Mutations in a minibinder modelled against GreA

The starting design was a helical minibinder of 94 residues, modelled on the transcription elongation factor GreA from Betaproteobacteria. All structures and outcomes described here were computed, and although plausible, none was verified by measurement.

Target sequence: MEGKLSAAQIIDPTQLDAGGKVVFGATVDLEDENSGDAVTYQIVGEDEADLKQGLINVSSPIARALIGKEEGDTAEVQAPGGVRRYEVVAVRYI

Starting design: SSERSAAETAALLRIGQDLIEEVLRDPERLRSEGPASVVRDALRRIYDEMDREEPDAPNKDIILDIVGYSLVSRLGLPPEAADRIVEEVLRERQ

Structure prediction before any mutation:
Amino acid sequence: MEGKLSAAQIIDPTQLDAGGKVVFGATVDLEDENSGDAVTYQIVGEDEADLKQGLINVSSPIARALIGKEEGDTAEVQAPGGVRRYEVVAVRYI
Amino acid sequence: SSERSAAETAALLRIGQDLIEEVLRDPERLRSEGPASVVRDALRRIYDEMDREEPDAPNKDIILDIVGYSLVSRLGLPPEAADRIVEEVLRERQ
């Protein structure tokens, strides 16, 4: 049972619940903990960003803060105006 | 409230994406002025438009950060350039 079989835990990614972890390619529903504002982003590669579709670059600080978080976690983002906190409300895999 | 905040965020991202596309359509300016100068000018214009269209939106700094990362990636600049230029643009408006 090699590392390839670890990846085989995800037989069909469209049918799997990856335990609610944010990974590259995930769509994440967030709630700003201060304002209650809801936002949704999908984390994509550096050249795949399309802001009109909510596709944000994995290199951006908000995307980096989200990677590895789980549903119910708080992501702290160092924003230019100070630290911004978002609750990870839901994680979806396309 | 969540519908309203989603519409605000979509409008800000649209402003950013539209100006990114304008920059990419003008390679002569990129060549003559250099990519960092063009990014700085673009982010100034984007923020001013965001501030005009949605003066009370609390997430303009986060959106400028997202937009800045997208733009520098498209122009082949390192992500650290986005951090510095976004901070500069926001500081100028304090």

The binder sat on the target mainly through helices 1 and 4. Helix 1 ran from target Asp37 and Val39 to Leu51 and Lys52, the last forming salt bridges with binder Asp18 and Glu21. On helix 4, Ile66 lay against target Tyr41, Leu51, Ile56 and Ile62, while binder Asp61 paired with target Arg84. Each variant was made from, and compared with, the working design, meaning the best one up to that point.

1. Tyr69Phe removed the hydroxyl from a helix 4 residue that rested on target Ser59, Ser60 and Pro61. The variant was a poorer predicted binder. Phenylalanine touched the same three residues, so the contacts did not explain the loss.

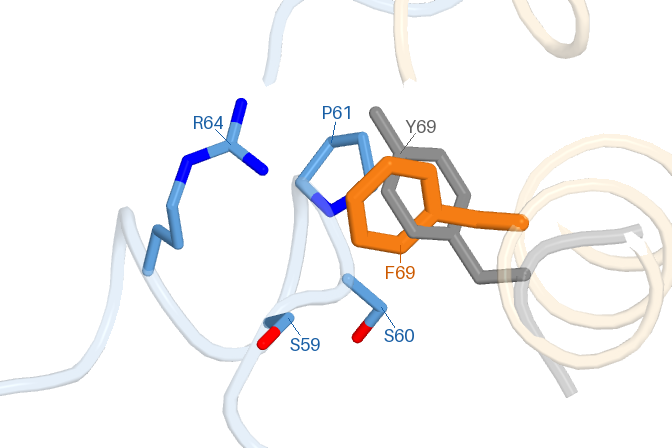
Tyr69Phe beside target Ser59, Ser60 and Pro61, with the old side chain gray, the new one orange and target residues blue. Dashes in these pictures mark polar contacts in a single prediction; some don't hold up in repeat predictions, and the text doesn't count them.

2. Thr9Phe/Leu13Trp enlarged two helix 1 residues that lay against target Val39 and Leu51, respectively. The result was a large predicted loss. The binder could no longer be placed reliably on the target. Two bulky rings may have crowded this face of the helix, although neither could be blamed individually.

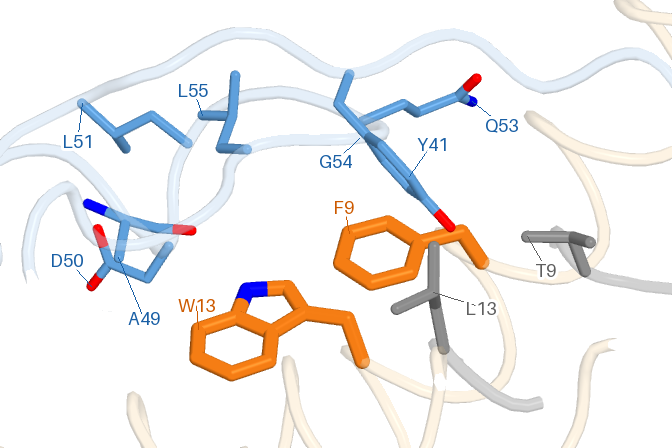
Thr9Phe/Leu13Trp with target Tyr41, Asp50 and Leu51.

3. Thr9Ile put a nonpolar branched side chain in place of the threonine touching target Val39. It was predicted to be deleterious. Isoleucine kept that contact, and binder Ser73 gained a hydrogen bond to target Asn57. Neither accounted for the loss, but added hydrophobicity alone appeared to offer nothing here.

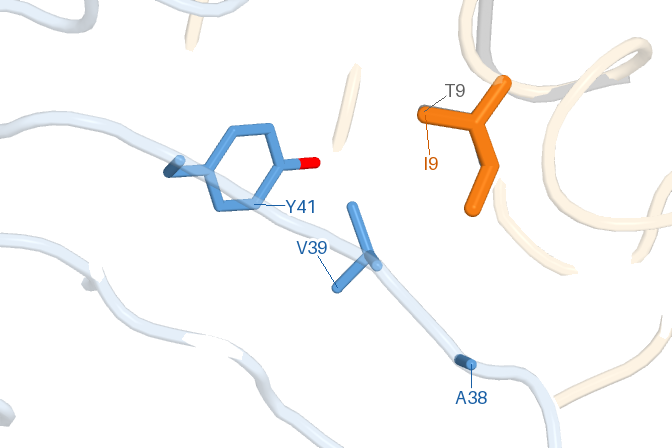
Thr9Ile with target Ala38, Val39 and Tyr41.

4. Tyr69Met exchanged the ring over target Ser59, Ser60 and Pro61 for a flexible thioether. It was predicted to be neutral and was not retained. Methionine kept both serines and touched target Asn57 instead of Pro61. Elsewhere, binder Ile62 reached target Val77, and binder Glu8 came near the like-charged target Asp37. An aromatic ring therefore seemed dispensable at position 69.

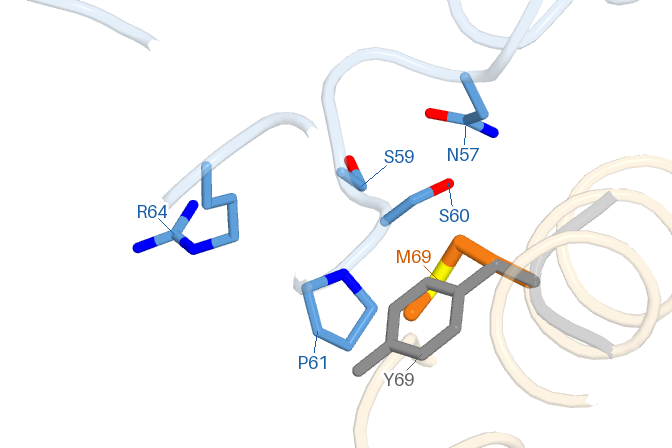
Tyr69Met with target Asn57, Ser59, Ser60 and Pro61.

5. Arg14Gln/Tyr69Asp altered the arginine lying against target Lys52 and the tyrosine on target Ser59, Ser60 and Pro61. Together they were expected to hurt. Gln14 still touched the lysine, and Asp69 hydrogen-bonded to target Asn57 and Ser59. However, Asp69 no longer reached Pro61, and binder Asp61 lost its packing against target Pro80. The new bonds may not have repaid the cost of shielding a charge from water, though the two mutations were not separated.

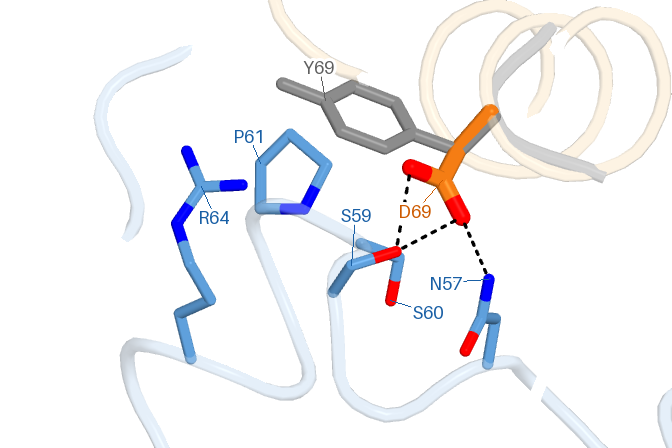
Tyr69Asp with target Asn57, Ser59, Ser60 and Pro61.

6. Glu21His replaced a helix 1 carboxylate that paired with target Lys52. This gave a predicted loss. Histidine made no lasting contact with the target, and binder Ile66 lost target Leu51, although binder Gln17 gained a hydrogen bond to target Asp50. The missing salt bridge was the likeliest cause, since a mostly uncharged histidine cannot supply it.

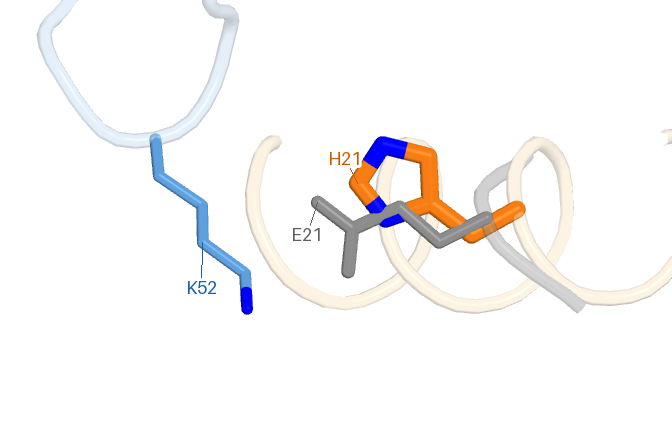
Glu21His with target Lys52.

7. Ala6Arg lengthened a helix 1 residue that only grazed target Ala38. The variant was a better predicted binder and became the working design. Arginine lay against Ala38 and hydrogen-bonded to target Thr40, while binder Ser5 gained a hydrogen bond to target Asp37. Its long aliphatic stem and polar tip probably suited a strand offering both a methyl group and a hydroxyl.

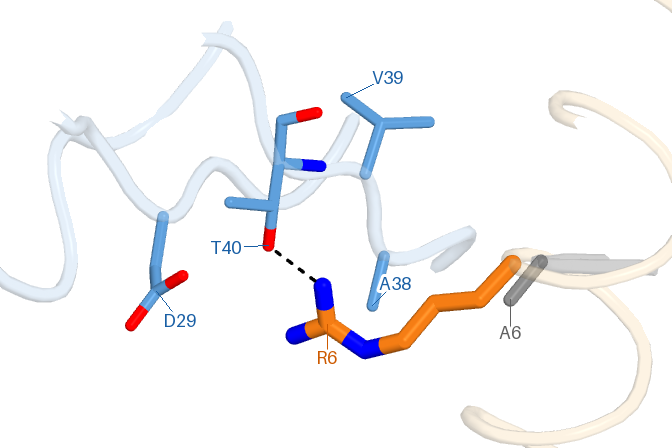
Ala6Arg with target Asp29, Ala38, Val39 and Thr40.

8. Arg6Tyr/Ile66Leu changed the arginine on target Ala38 and Thr40, along with the isoleucine then touching target Tyr41, Ile56 and Ile62. The pair was predicted to be deleterious. Tyr6 scarcely reached Ala38 and made no bond to Thr40, and Leu66 traded target Ile62 for Leu51. Binder Ser5, Thr9 and Val67 also lost contacts. Either the missing hydrogen bond or the reshaped hydrophobic packing could have been responsible.

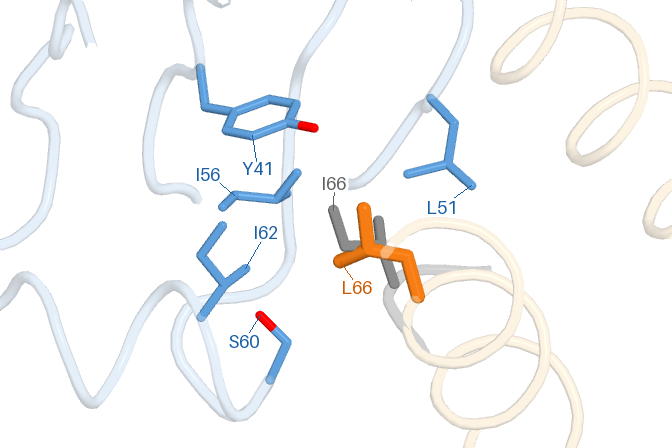
Ile66Leu among target Tyr41, Leu51, Ile56 and Ile62.

9. Ile63Glu introduced a charge on helix 4, where isoleucine made only marginal contact with target Tyr41. It was expected to hurt severely. No dependable model of the complex emerged. The isoleucine may have supported the binder's own packing, or a carboxylate may have been poorly tolerated beside the hydrophobic center of the interface.

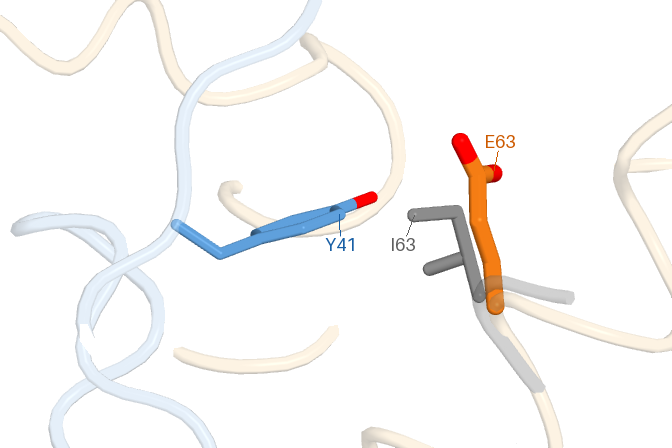
Ile63Glu with target Tyr41.

10. Arg6Pro/Ile20Glu replaced the arginine engaging target Ala38 and Thr40 and an isoleucine at the fringe of target Leu51. The predicted loss was large. Both new residues made only glancing contact, the bond to Thr40 was gone, and binder Glu21 lost its salt bridge to target Lys52. Proline can distort a helix and glutamate is a poor partner for leucine, so either could have contributed.

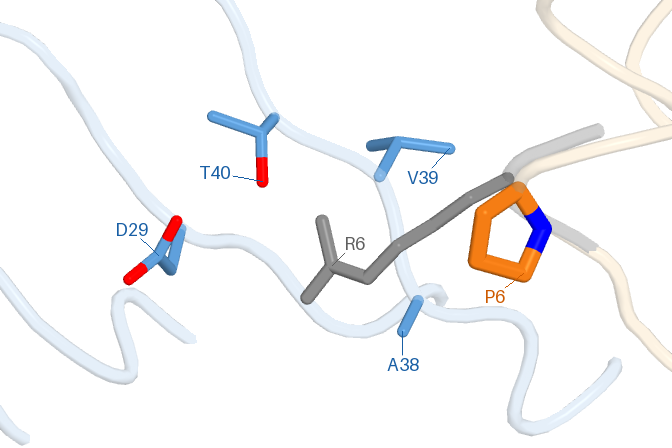
Arg6Pro with target Ala38, Val39 and Thr40.

11. Ser2Leu placed a hydrophobic side chain near the start of helix 1, where serine just brushed target Ala38. The variant was a poorer predicted binder. Leucine did settle against Ala38, so the contacts left the loss unexplained.

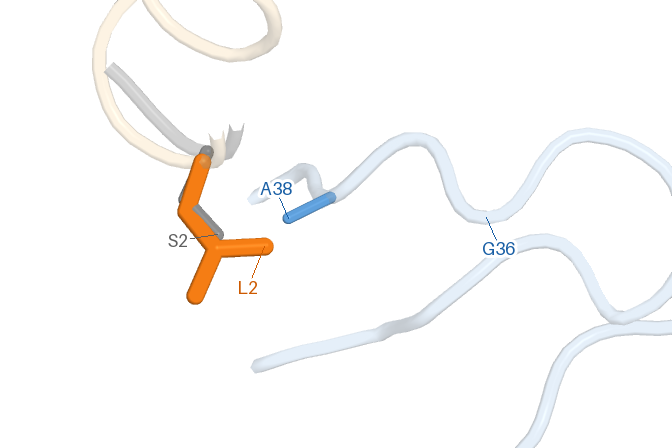
Ser2Leu with target Gly36 and Ala38.

12. Tyr69Glu put a carboxylate in place of the ring on target Ser59, Ser60 and Pro61. It was predicted to be strongly deleterious. Yet glutamate kept all three contacts and hydrogen-bonded to target Asn57 and Ser59. Given that uncharged methionine was tolerated, the likely problem was a negative charge partly buried against this surface, a cost that hydrogen bonds need not offset.

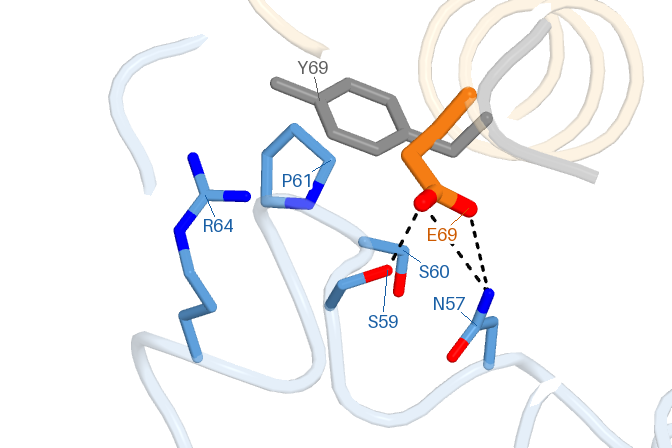
Tyr69Glu with target Asn57, Ser59, Ser60 and Pro61.

13. Glu21Gln kept the size of the residue paired with target Lys52 but removed its charge. The mutation was expected to hurt. Like histidine, glutamine found no persistent partner on the target, and a new contact between binder Ser73 and target Glu46 did not compensate. Together, the two substitutions suggested that the charge itself mattered at position 21.

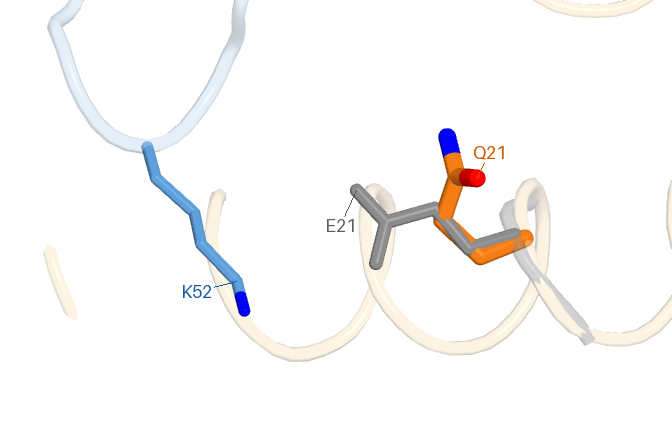
Glu21Gln with target Lys52.

14. Arg6Phe substituted a nonpolar ring for the arginine that lay on target Ala38 and bonded to Thr40. A predicted loss followed. Phenylalanine covered target Ala38, Val39 and Thr40 but could not form the hydrogen bond. Broader packing was apparently no substitute for arginine's polar, positively charged tip.

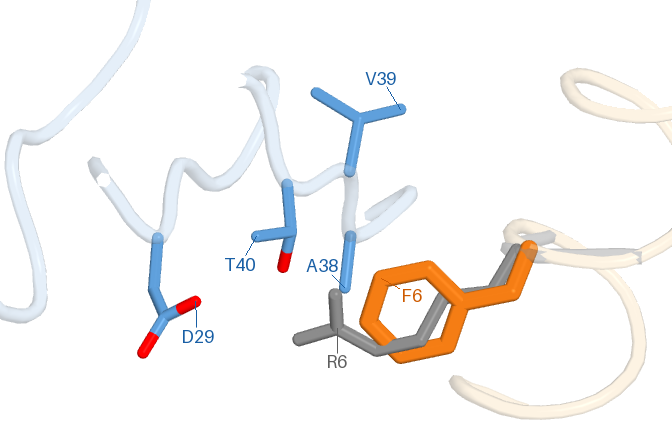
Arg6Phe with target Ala38, Val39 and Thr40.

15. Asp65Gln changed a helix 4 residue lying against target Pro61 and Pro80. It was predicted to be beneficial and was carried into the working design. Glutamine kept Pro61, gave up Pro80 and hydrogen-bonded to the backbone of target Gln78. The longer, neutral amide can donate a hydrogen bond, unlike a carboxylate, and probably sat more comfortably beside nonpolar proline rings.

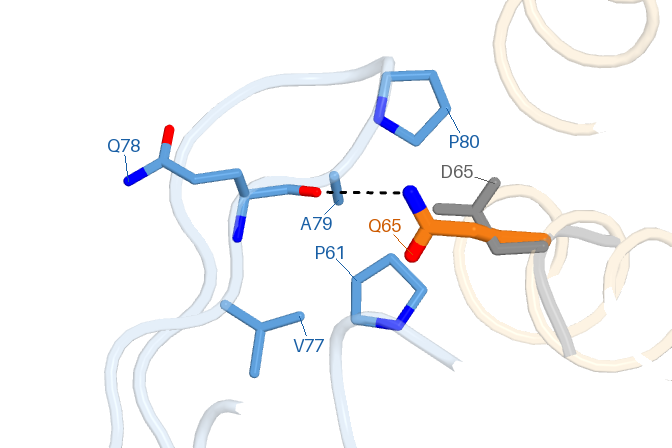
Asp65Gln with target Pro61, Gln78 and Pro80.

16. Ser2Ala removed the hydroxyl from the serine at the edge of target Ala38. Predicted binding was essentially unchanged, and the working design kept serine. Alanine made equally little contact, while binder Gln65 picked up target Pro80. The hydroxyl seemed to contribute little.

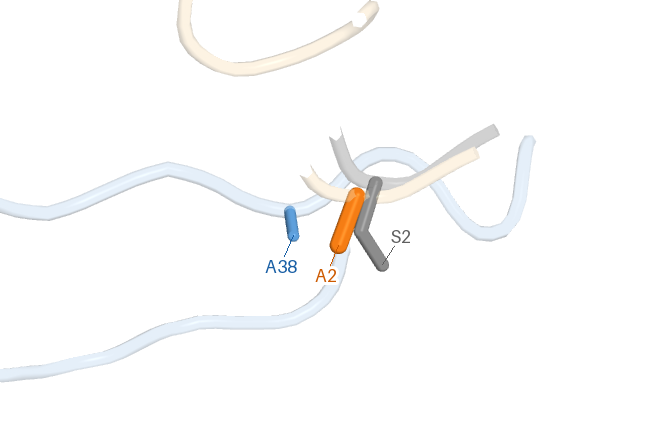
Ser2Ala with target Ala38.

17. Gln65Val/Tyr69Leu placed aliphatic side chains at two helix 4 positions, the first touching target Pro61 and the Gln78 backbone, the second target Ser59, Ser60 and Pro61. The variant was a far poorer predicted binder. Its position on the target was too uncertain to assign contacts. Valine has no side-chain hydrogen-bond donor and favors helices only weakly, but its effect could not be separated from that of leucine.

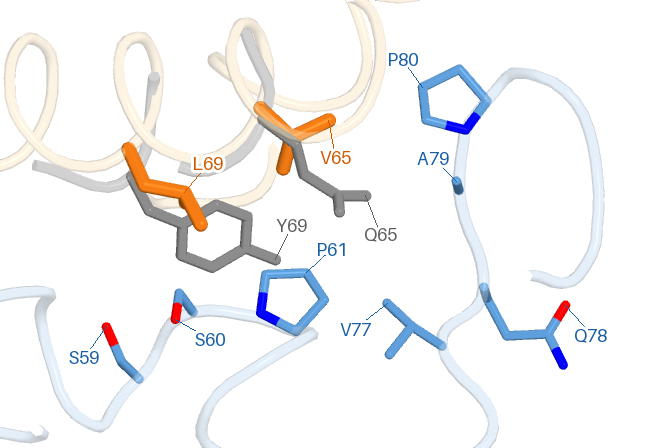
Gln65Val/Tyr69Leu with target Ser59, Pro61, Gln78 and Pro80.

18. Ser2Tyr/Gln17Phe introduced rings at the serine near target Ala38 and at the glutamine that touched target Leu51 and Lys52 and bonded to the Leu51 backbone. The combination was expected to hurt considerably. The binder shifted, with Tyr2 meeting target Asp29, Ala38 and Val89, and Phe17 only skimming target Leu55. Binder Arg6 lost its bond to target Thr40. Either ring may have displaced helix 1 from its polar anchors.

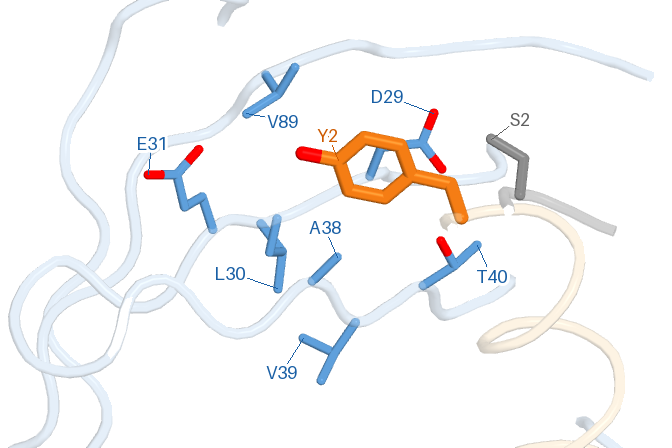
Ser2Tyr with target Asp29, Ala38, Thr40 and Val89, the earlier binder being superposed on the variant's pose.

19. Ile46Thr/Ser70Gln altered a helix 3 residue with no consistent target contact and a helix 4 serine that lightly touched target Ala49 and Asn57. The result was a predicted gain, and both mutations were kept. Thr46 remained off the interface, whereas Gln70 hydrogen-bonded to target Asn57 and the backbone of target Glu46. Binder Ser73 also bonded to Glu46, and binder Ile20 met target Leu51 as binder Val67 left it. Glutamine's longer reach offered a plausible explanation, but neither mutation was tested alone.

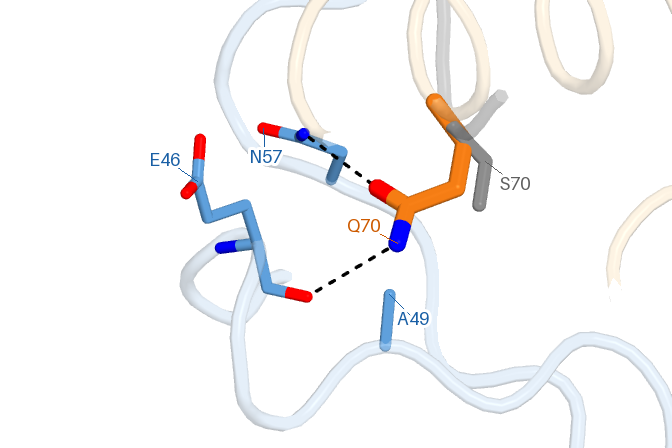
Ser70Gln with target Glu46, Ala49 and Asn57.

The best design overall carried Ala6Arg/Ile46Thr/Asp65Gln/Ser70Gln. It was a far better predicted binder than the starting design, and its interface was modelled with confidence.

Final design: SSERSRAETAALLRIGQDLIEEVLRDPERLRSEGPASVVRDALRRTYDEMDREEPDAPNKDIILQIVGYQLVSRLGLPPEAADRIVEEVLRERQ

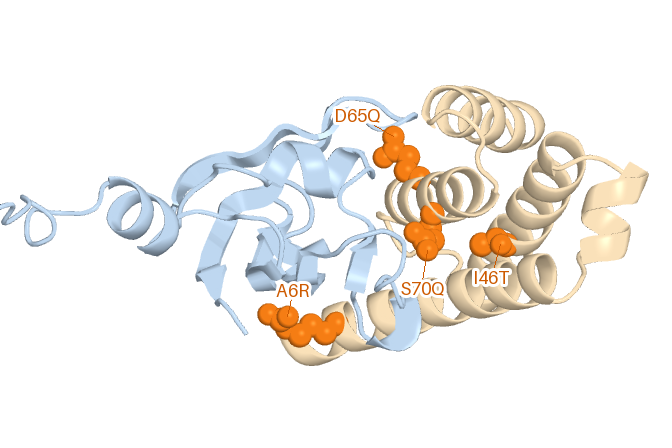
The final complex, with the target pale blue, the binder pale orange and side chains differing from the start shown as orange spheres.

The predictions favored a hydrophobic center surrounded by well-placed polar groups. Binder Leu13, Ile20 and Ile66 covered target Leu51, with Ile66 also meeting target Tyr41, Ile56 and Ile62. Binder Ile62 lay on target Val77 and Ala79. Around this center, the models favored arginine at binder position 6 for target Thr40, glutamate at 21 for target Lys52, and glutamine at 65 for the target Gln78 backbone. Glutamine at 70, facing target Glu46 and Asn57, was supported only alongside binder Thr46. Position 69 accepted tyrosine or methionine, position 2 a small residue, and position 9 did best as threonine. The salt bridges from binder Asp18 and Asp61 to target Lys52 and Arg84 were present in the final design but untested.

The predictions argued against acidic residues at binder positions 63 and 69, against removing the charge at 21, and against adding bulky hydrophobic side chains along helix 1, even where these made more contact with the target.